Designing a nanobody against PhnG

The nanobody covers a patch of helix, strand and loop on PhnG, a protein of the phosphonate C-P lyase system in Pseudomonadota. Lysines and arginines lie there among aromatic rings and prolines.

The target sequence: MSERLLQVESSVEVNMKKTTSRNAWMAVLAHSPVSELEQQWASMPKPRFQWIRRPEHGAVMLRGCVGRTGMIFNLGEASVTRCTLQIETGEIGIAYVLGRGKRHAALAAVFDGLMQHEQRNGGDVFSSLIDRLQRRLDEQTRETTTQTFMSKVDFFMVGQGGGSK

The starting nanobody: QVKLEESGGGSVQAGGSLRLSCAASGHISSIYTMGWFRQVPGKEREGVARISSRGTKKWYADSVRDRFTISQDNAKNTVYLQMNSLKLEDTAIYYCTLEEYDEDGFRLRPEVWGQGTQVTVSS

Predicted complex (target, then binder):
């Protein structure tokens, strides 16, 4: 049992690291400070791209869970910004960012497209950026969990989506 | 259309200083950044420093941090790069660039590039 389980888990882990990481890097780009994305952007010649959907504001319903009761309640609405673009090499970049940061969403979408291109064609510029940002987010999460043990909030996307101007 | 004119390049001994300037002319949106890239022959262009049009946000490459200072004058259409403690590895063609945005942070048009100015650092 353990030897077969270890072999299966090792195979799955390798495949998941290579094939499922887009959701991970999209989340990293969305949750990182926009200043980190601007830093990378400033260091590089600007790629060409075309808008498919310009950054648009929308709303999502925030829901929370209270203590040991587990009761779900609505905390209110939060803004979300989304966009879609195609970089000149053909990859489609997509971003959803909590808040009203149109520039943040645009940069996240460009880097999503560039990460896809890098994965197909080799290189480590954007994967190194993502790894660094992920470590920084992990450090923030550990600090928050230590300081605010009872403050757990679960989020659901129940908003109207796009269309807010 | 926007034009960029660089000046201030030249030759200097290691440890010396140079000041680059770049003047932008033409119709420019109210939201833009200006900055500098450099290119060593045979290598890709790399960002050196950048400043927002209001002068409140600055960025520097790690290799030049604490040695180079980007600034702008009161007109907001001219930027300067003060390069101190120059090293042999700073030898490159330096390009001024300008990137425009609209009020929502969209990219209005492709990044504009100057013709470049040579900086040569000798020992």
């Amino acid at each position: 049992m353990s030897e077969r389980l270890l072999q299966v888990e090792s195979s799955v882990e390798v495949n998941m690291k290579k094939t499922t990481s887009r959701n991970a890097w999209m989340a990293v780009l969305a949750h990182s400070p926009v200043s980190e994305l601007e830093q990378q952007w400033a260091s590089m010649p600007k790629p060409r791209f075309q808008w498919i959907r310009r950054p648009e504001h929308g709303a999502v319903m925030l829901r929370g869970c209270v203590g040991r009761t587990g009761m779900i309640f609505n905390l209110g609405e939060a803004s979300v910004t989304r966009c879609t673009l195609q970089i000149e090499t053909g990859e489609i970049g997509i971003a959803y960012v909590l808040g009203r940061g149109k520039r943040h969403a645009a940069l996240a979408a460009v880097f999503d497209g560039l990460m896809q291109h890098e994965q197909r064609n080799g290189g480590d510029v954007f994967s190194s950026l993502i790894d660094r940002l992920q470590r920084r987010l992990d450090e923030q999460t550990r600090e928050t969990t230590t300081q605010t043990f009872m403050s757990k909030v679960d989020f659901f996307m129940v908003g109207q989506g796009g269309g807010s101007k | 259309q926007v034009k960029l004119e660089e000046s201030g390049g030249g030759s200097v001994q290691a440890g010396g200083s140079l000041r680059l300037s770049c003047a932008a002319s033409g119709h420019i949106s109210s939201i833009y950044t200006m900055g500098w890239f450099r290119q060593v022959p045979g290598k890709e262009r790399e960002g050196v420093a950048r400043i927002s049009s209001r002068g409140t946000k600055k960025w520097y490459a790690d290799s030049v941090r604490d040695r180079f200072t980007i600034s702008q004058d009161n007109a907001k259409n001219t930027v300067y790069l003060q390069m101190n403690s120059l090293k042999l590895e700073d030898t490159a063609i330096y390009y001024c660039t300008l990137e425009e945005y609209d009020e929502d942070g969209f990219r209005l048009r492709p990044e504009v590039w100057g013709q470049g100015t040579q900086v040569t650092v000798s020992s």

All structures and outcomes here are computed rather than measured, with changes in binding reflecting how a prediction model rates each interface. Numbering is sequential along each chain, not by an antibody scheme. Each design mutates the template, the best nanobody so far.

What happens with D102Y, D104E and P110V together in the nanobody's CDR3 loop? Asp102 grazes target Arg54, Asp104 forms a salt bridge with target Lys102, and Pro110 rests against target Arg48.

Result: The design is predicted to bind far worse, and the model cannot place it reliably. Disturbing two acidic residues beside basic partners may be costly, but no single mutation can be blamed.

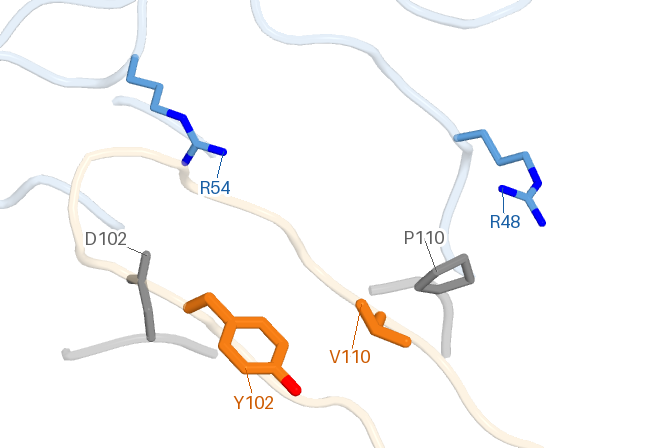
D102Y and P110V near target Arg48 and Arg54, with old side chains gray, new ones orange and target residues blue. Here and below, any dashes link polar atoms that lie close in one sampled model; the description keeps to bonds found in a majority of the models.

In CDR2, Trp59 lies against Gln39, Ala42 and Ser43 of a target helix. What does W59H do?

Result: A much weaker binder is expected, with no dependable placement. Histidine's smaller, more polar ring probably covers the helix less well.

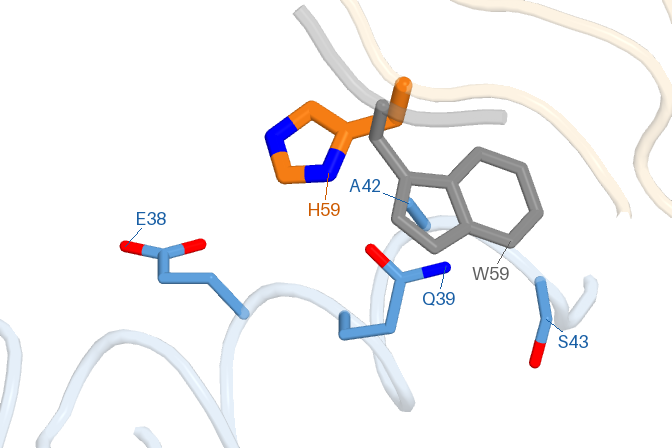
W59H with target Glu38, Gln39, Ala42 and Ser43.

How about F106K, R107G and P110I in CDR3? Phe106 touches target Trp51, Arg54, Pro55 and Lys102. Arg107 meets target Lys46 and Phe49 and hydrogen-bonds to the target backbone at Pro47, while Pro110 contacts target Arg48.

Result: This design is far inferior by the score, and its position is uncertain. Lysine among the target's positive charges is one suspect, though the three effects cannot be separated.

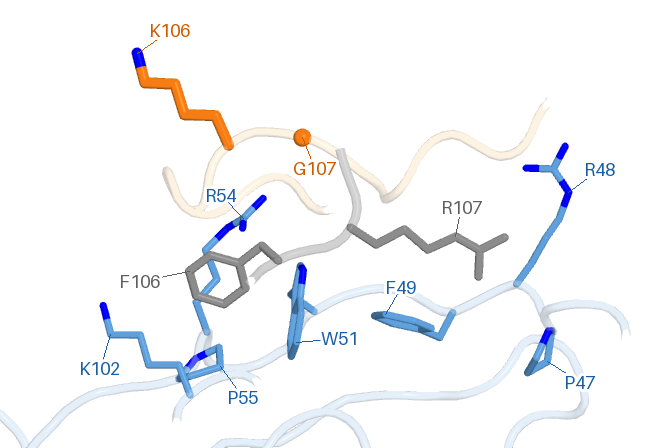
F106K and R107G with target Pro47, Phe49, Trp51, Arg54, Pro55 and Lys102.

Glu111 in CDR3 lies along target Lys46 in a salt bridge. What follows from E111L?

Result: Predicted binding is far worse, and no trustworthy complex emerges. Leucine cannot pair with lysine's charge, which likely explains the loss.

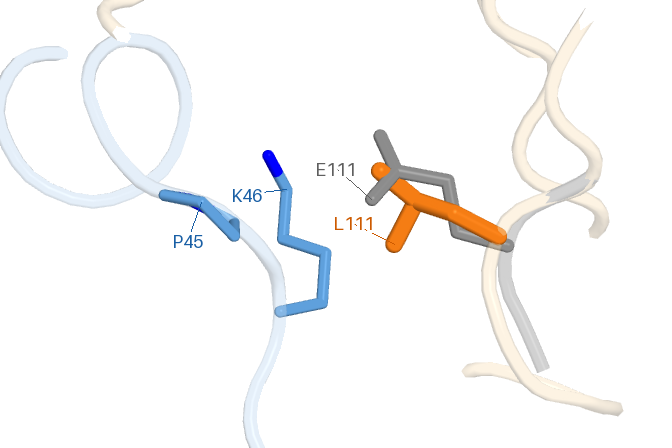
E111L beside target Pro45 and Lys46.

What if D104T alone replaces the aspartate that pairs with Lys102 on a target helix?

Result: The nanobody is expected to be a far weaker binder, and its docking is unresolved. Neutral threonine presumably cannot stand in for the salt bridge.

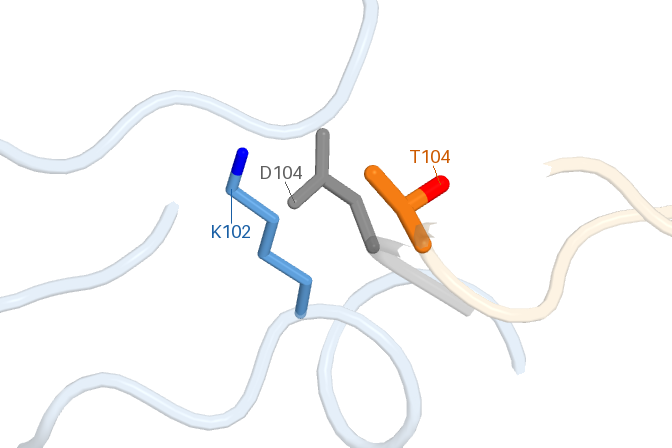
D104T beside target Lys102.

How does R107T fare, given that Arg107 reaches target Lys46, Phe49 and the backbone of Pro47?

Result: It is predicted to bind better and becomes the template. Thr107 keeps only the Phe49 contact. Removing a positive charge near Lys46 may outweigh losing the hydrogen bond.

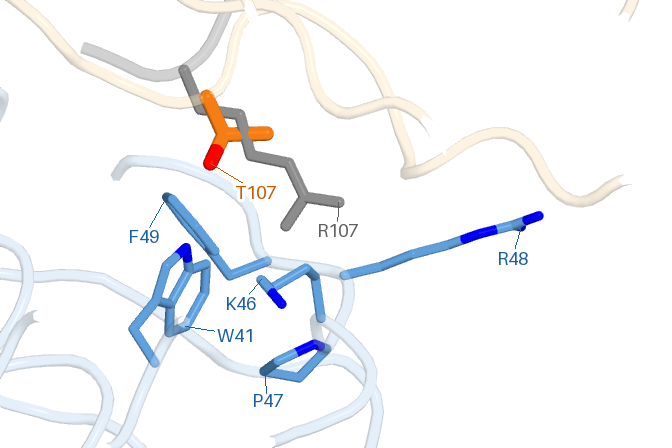
R107T with target Trp41, Lys46, Pro47, Arg48 and Phe49.

Trp59 now covers target Ala42 and Ser43. What would you expect from W59Q?

Result: The design is far inferior by the score. Gln59 only brushes Ala42. Taken with histidine, this suggests that the helix favors tryptophan's broad face.

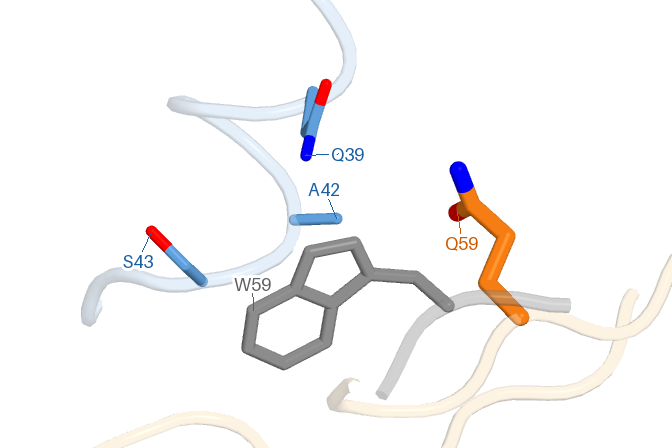
W59Q with target Gln39, Ala42 and Ser43.

Pro110 leans on Arg48 in a target loop. What does P110Q change?

Result: Predicted binding is about the same, so the template stays. Gln110 has no lasting contact, and nanobody Glu99 lets go of target Trp41 and Lys46. Possibly in compensation, nanobody Thr107 hydrogen-bonds to target Trp51, and nanobody Leu108 meets target Lys46.

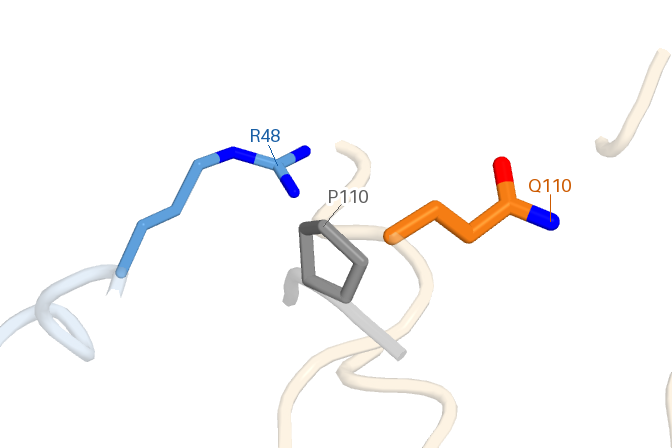
P110Q beside target Arg48.

In the template's CDR3, Glu99 hydrogen-bonds to target Trp41 and touches both it and Lys46. What about E99A?

Result: A far weaker binder is expected. Ala99 makes no stable contact, and nanobody Arg50 leaves target Ala42. Since P110Q loses Glu99's contacts without penalty, the negative charge may matter more than those particular contacts.

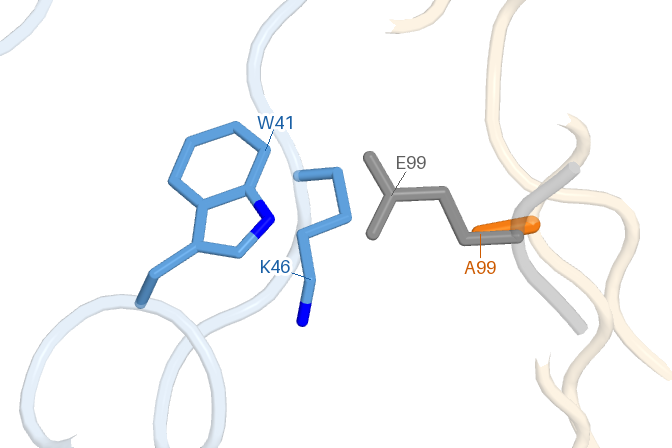
E99A with target Trp41 and Lys46.

Tyr101 in CDR3 rests on Arg103 of a target helix. How does Y101N compare?

Result: It is predicted to bind worse. Asn101 holds no contact, perhaps because it is too short. Nanobody Trp59 gains a hydrogen bond to target Gln39, but nanobody Phe37 and Glu99 lose target Ser43 and Trp41, respectively.

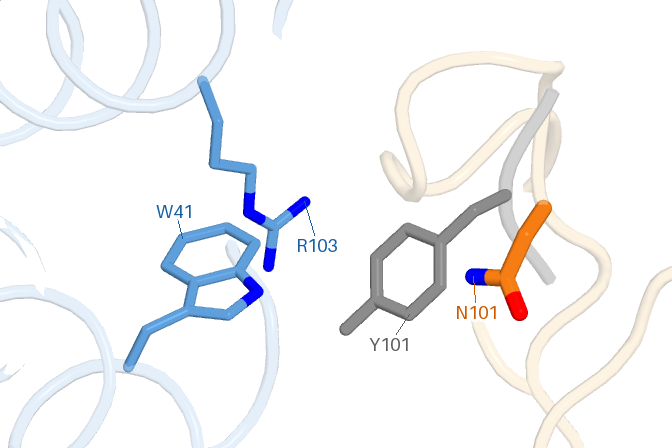
Y101N with target Trp41 and Arg103.

What if P110Y puts an aromatic ring where proline meets target Arg48?

Result: The score is essentially level, and proline is kept. Tyr110 only skims Arg48. Nanobody Trp59 and Thr107 gain hydrogen bonds to target Gln39 and Trp51, while nanobody Glu99 and Asp102 lose their links to target Trp41 and Arg54. These changes may cancel.

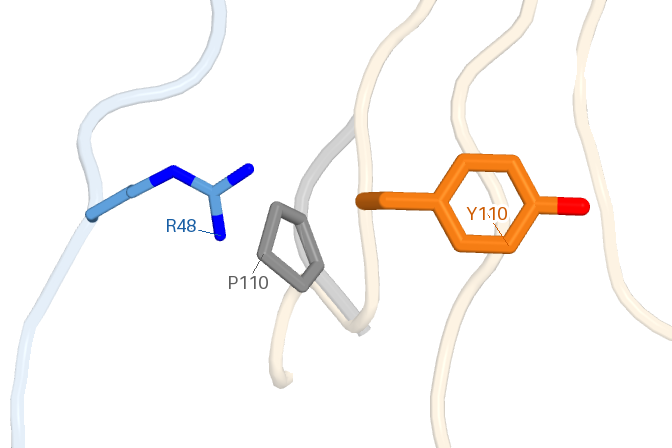
P110Y beside target Arg48.

Phe106 currently sits against target Trp51, Pro55, Lys102 and Ala106. What comes of F106L?

Result: This design is superior by the score and takes over as the template. Leu106 retains Trp51, Pro55 and Lys102. A smaller hydrophobic side chain may fit more easily, though the contacts alone do not explain the gain.

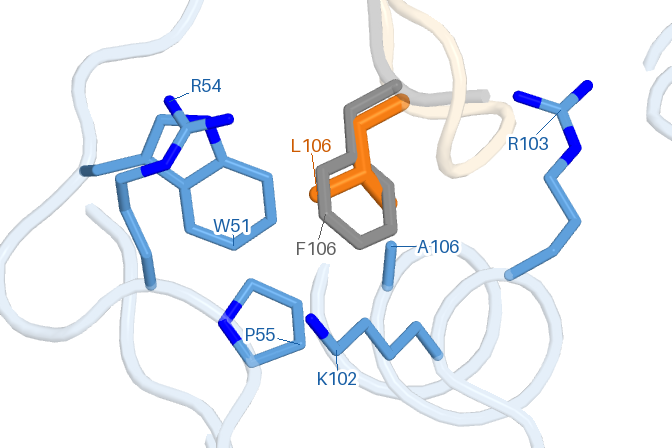
F106L with target Trp51, Arg54, Pro55, Lys102, Arg103 and Ala106.

Pro110 still touches target Arg48. Where does P110N lead?

Result: Expected binding hardly changes, and the template stands. Asn110 grazes Arg48 as the nanobody shifts. Its Glu99 and Asp104 gain salt bridges to target Lys46 and Arg54, and its Tyr101 hydrogen-bonds to target Trp41. That may offset losing its Asp102 salt bridge and some packing against target Trp41 and Lys102.

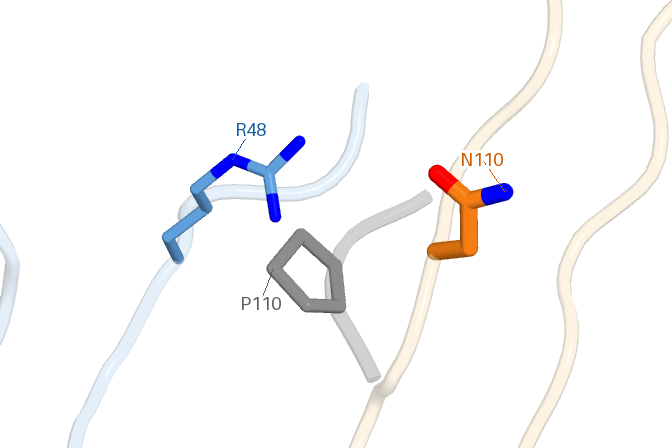
P110N beside target Arg48.

What do Y101L, G105E and T107P do together? Tyr101 contacts target Arg103, the Gly105 backbone hydrogen-bonds to that arginine, and Thr107 now lightly brushes target Trp41 and Arg103.

Result: The design is expected to be a stronger binder, and all three mutations enter the template. Leu101 scarcely reaches Arg103, Glu105 keeps the backbone bond, and Pro107 settles against target Phe49. Proline may stiffen the loop usefully, but its contribution is not isolated.

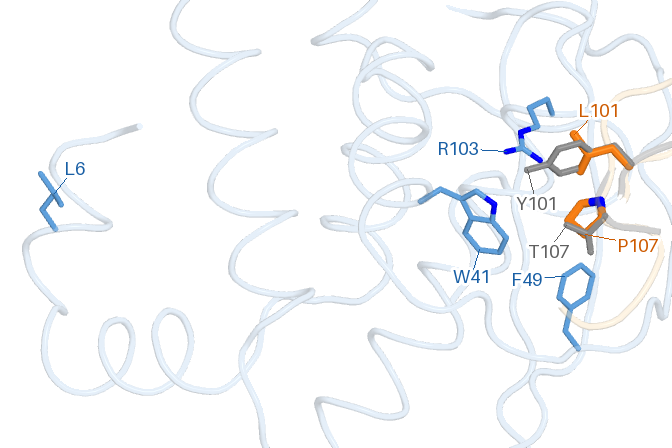
T107P and Y101L with target Leu6, Trp41, Phe49 and Arg103.

Glu105 bonds to target Arg103 through its backbone. What happens when E105G restores glycine?

Result: Predicted binding is similar, and the template retains Glu105. Glycine makes the same bond, so the previous gain probably comes from Y101L, T107P or both.

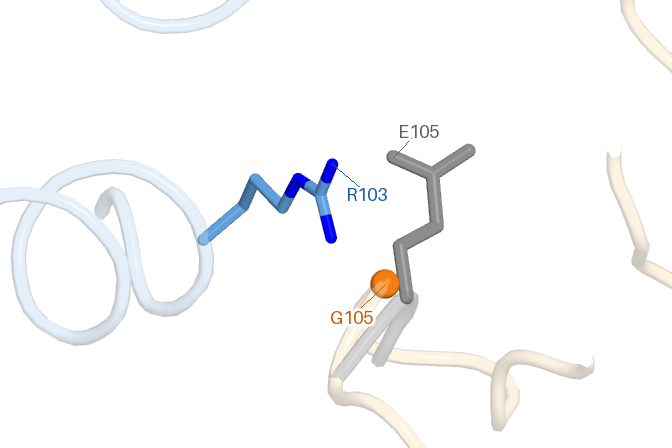
E105G beside target Arg103.

Leu106 nestles among target Trp51, Pro55 and Lys102. How does L106R do?

Result: It is far inferior by the score. Arg106 lies near target Arg54, and the nanobody moves. Its Pro107 meets target Trp51 and Pro55, its Glu99 trades target Trp41 and Lys46 for Arg103, and its Asp102 loses target Arg54. Charge repulsion and lost hydrophobic packing are likely causes, consistent with the design containing F106K.

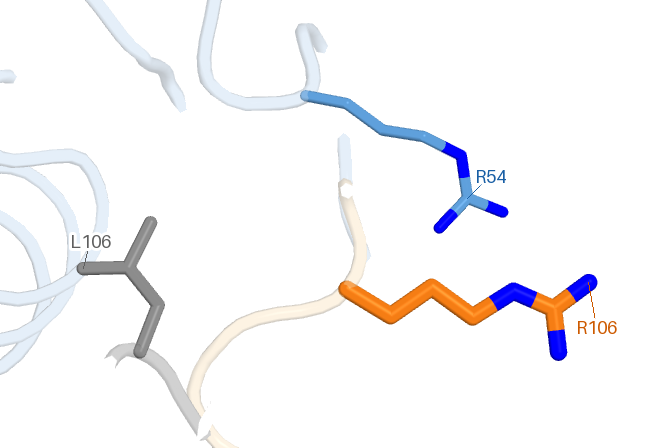
L106R beside target Arg54.

Asp104 lies against target Lys102 and pairs with its charge. What is the effect of D104G?

Result: The design is predicted to bind much worse. Gly104 makes only glancing contact with target Trp41, Lys46 and Phe49. As with threonine, the missing salt bridge is the probable cause.

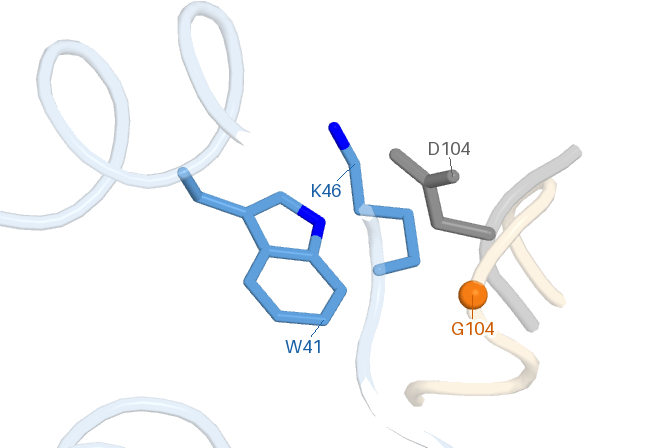
D104G with target Trp41 and Lys46.

And L101Q, D102H and P110V? Leu101 grazes target Arg103, Asp102 forms a salt bridge with target Arg54, and Pro110 rests on target Arg48.

Result: A much weaker binder is expected. Gln101 lies against Arg103, but His102 and Val110 have no settled partners. Nanobody Pro107 gains target Arg103 and nanobody Leu108 gains target Trp41 and Phe49, while nanobody Asp104 and Glu105 lose their bonds to target Lys102 and Arg103. The lost salt bridges may dominate, though the mutations are not tested separately.

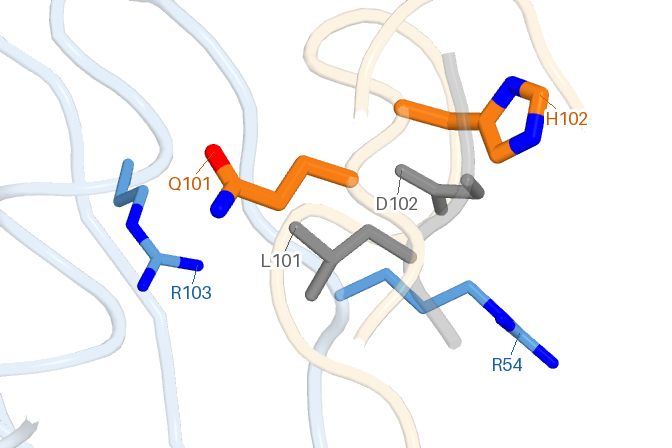
L101Q and D102H with target Arg54 and Arg103.

The best design overall carries Y101L, G105E, F106L and R107P. Its interface is modelled with confidence, and it is predicted to bind far better than the starting nanobody.

Its sequence: QVKLEESGGGSVQAGGSLRLSCAASGHISSIYTMGWFRQVPGKEREGVARISSRGTKKWYADSVRDRFTISQDNAKNTVYLQMNSLKLEDTAIYYCTLEELDEDELPLRPEVWGQGTQVTVSS

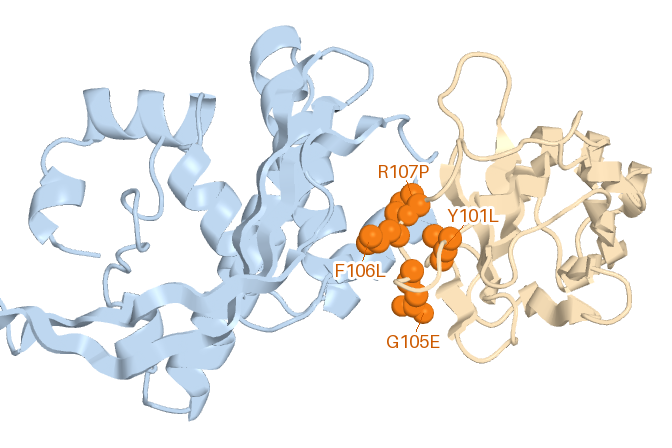
The final complex, with the target pale blue, the nanobody pale orange and side chains that differ from the start as orange spheres.

So what does PhnG want from a binder? The predictions favor an acidic CDR3 facing this basic surface, with Asp104 at target Lys102, Glu111 at target Lys46, and Glu99 near target Trp41 and Lys46. Nanobody Asp102 may help at target Arg54, though it is never mutated alone. They also favor a broad tryptophan at nanobody position 59, a compact hydrophobic leucine at 106, and an uncharged threonine or proline at 107, the proline tested only alongside Leu101. Framework residues Phe37, Gly47 and Trp113 cover target Ser43 to Pro45 but remain untested.

Nanobody position 105 accepts glycine or glutamate, and 110 tolerates glutamine, tyrosine or asparagine. The predictions argue against shrinking Trp59, putting asparagine at 101, removing the charge at 99, 104 or 111, or placing a positive charge at 106.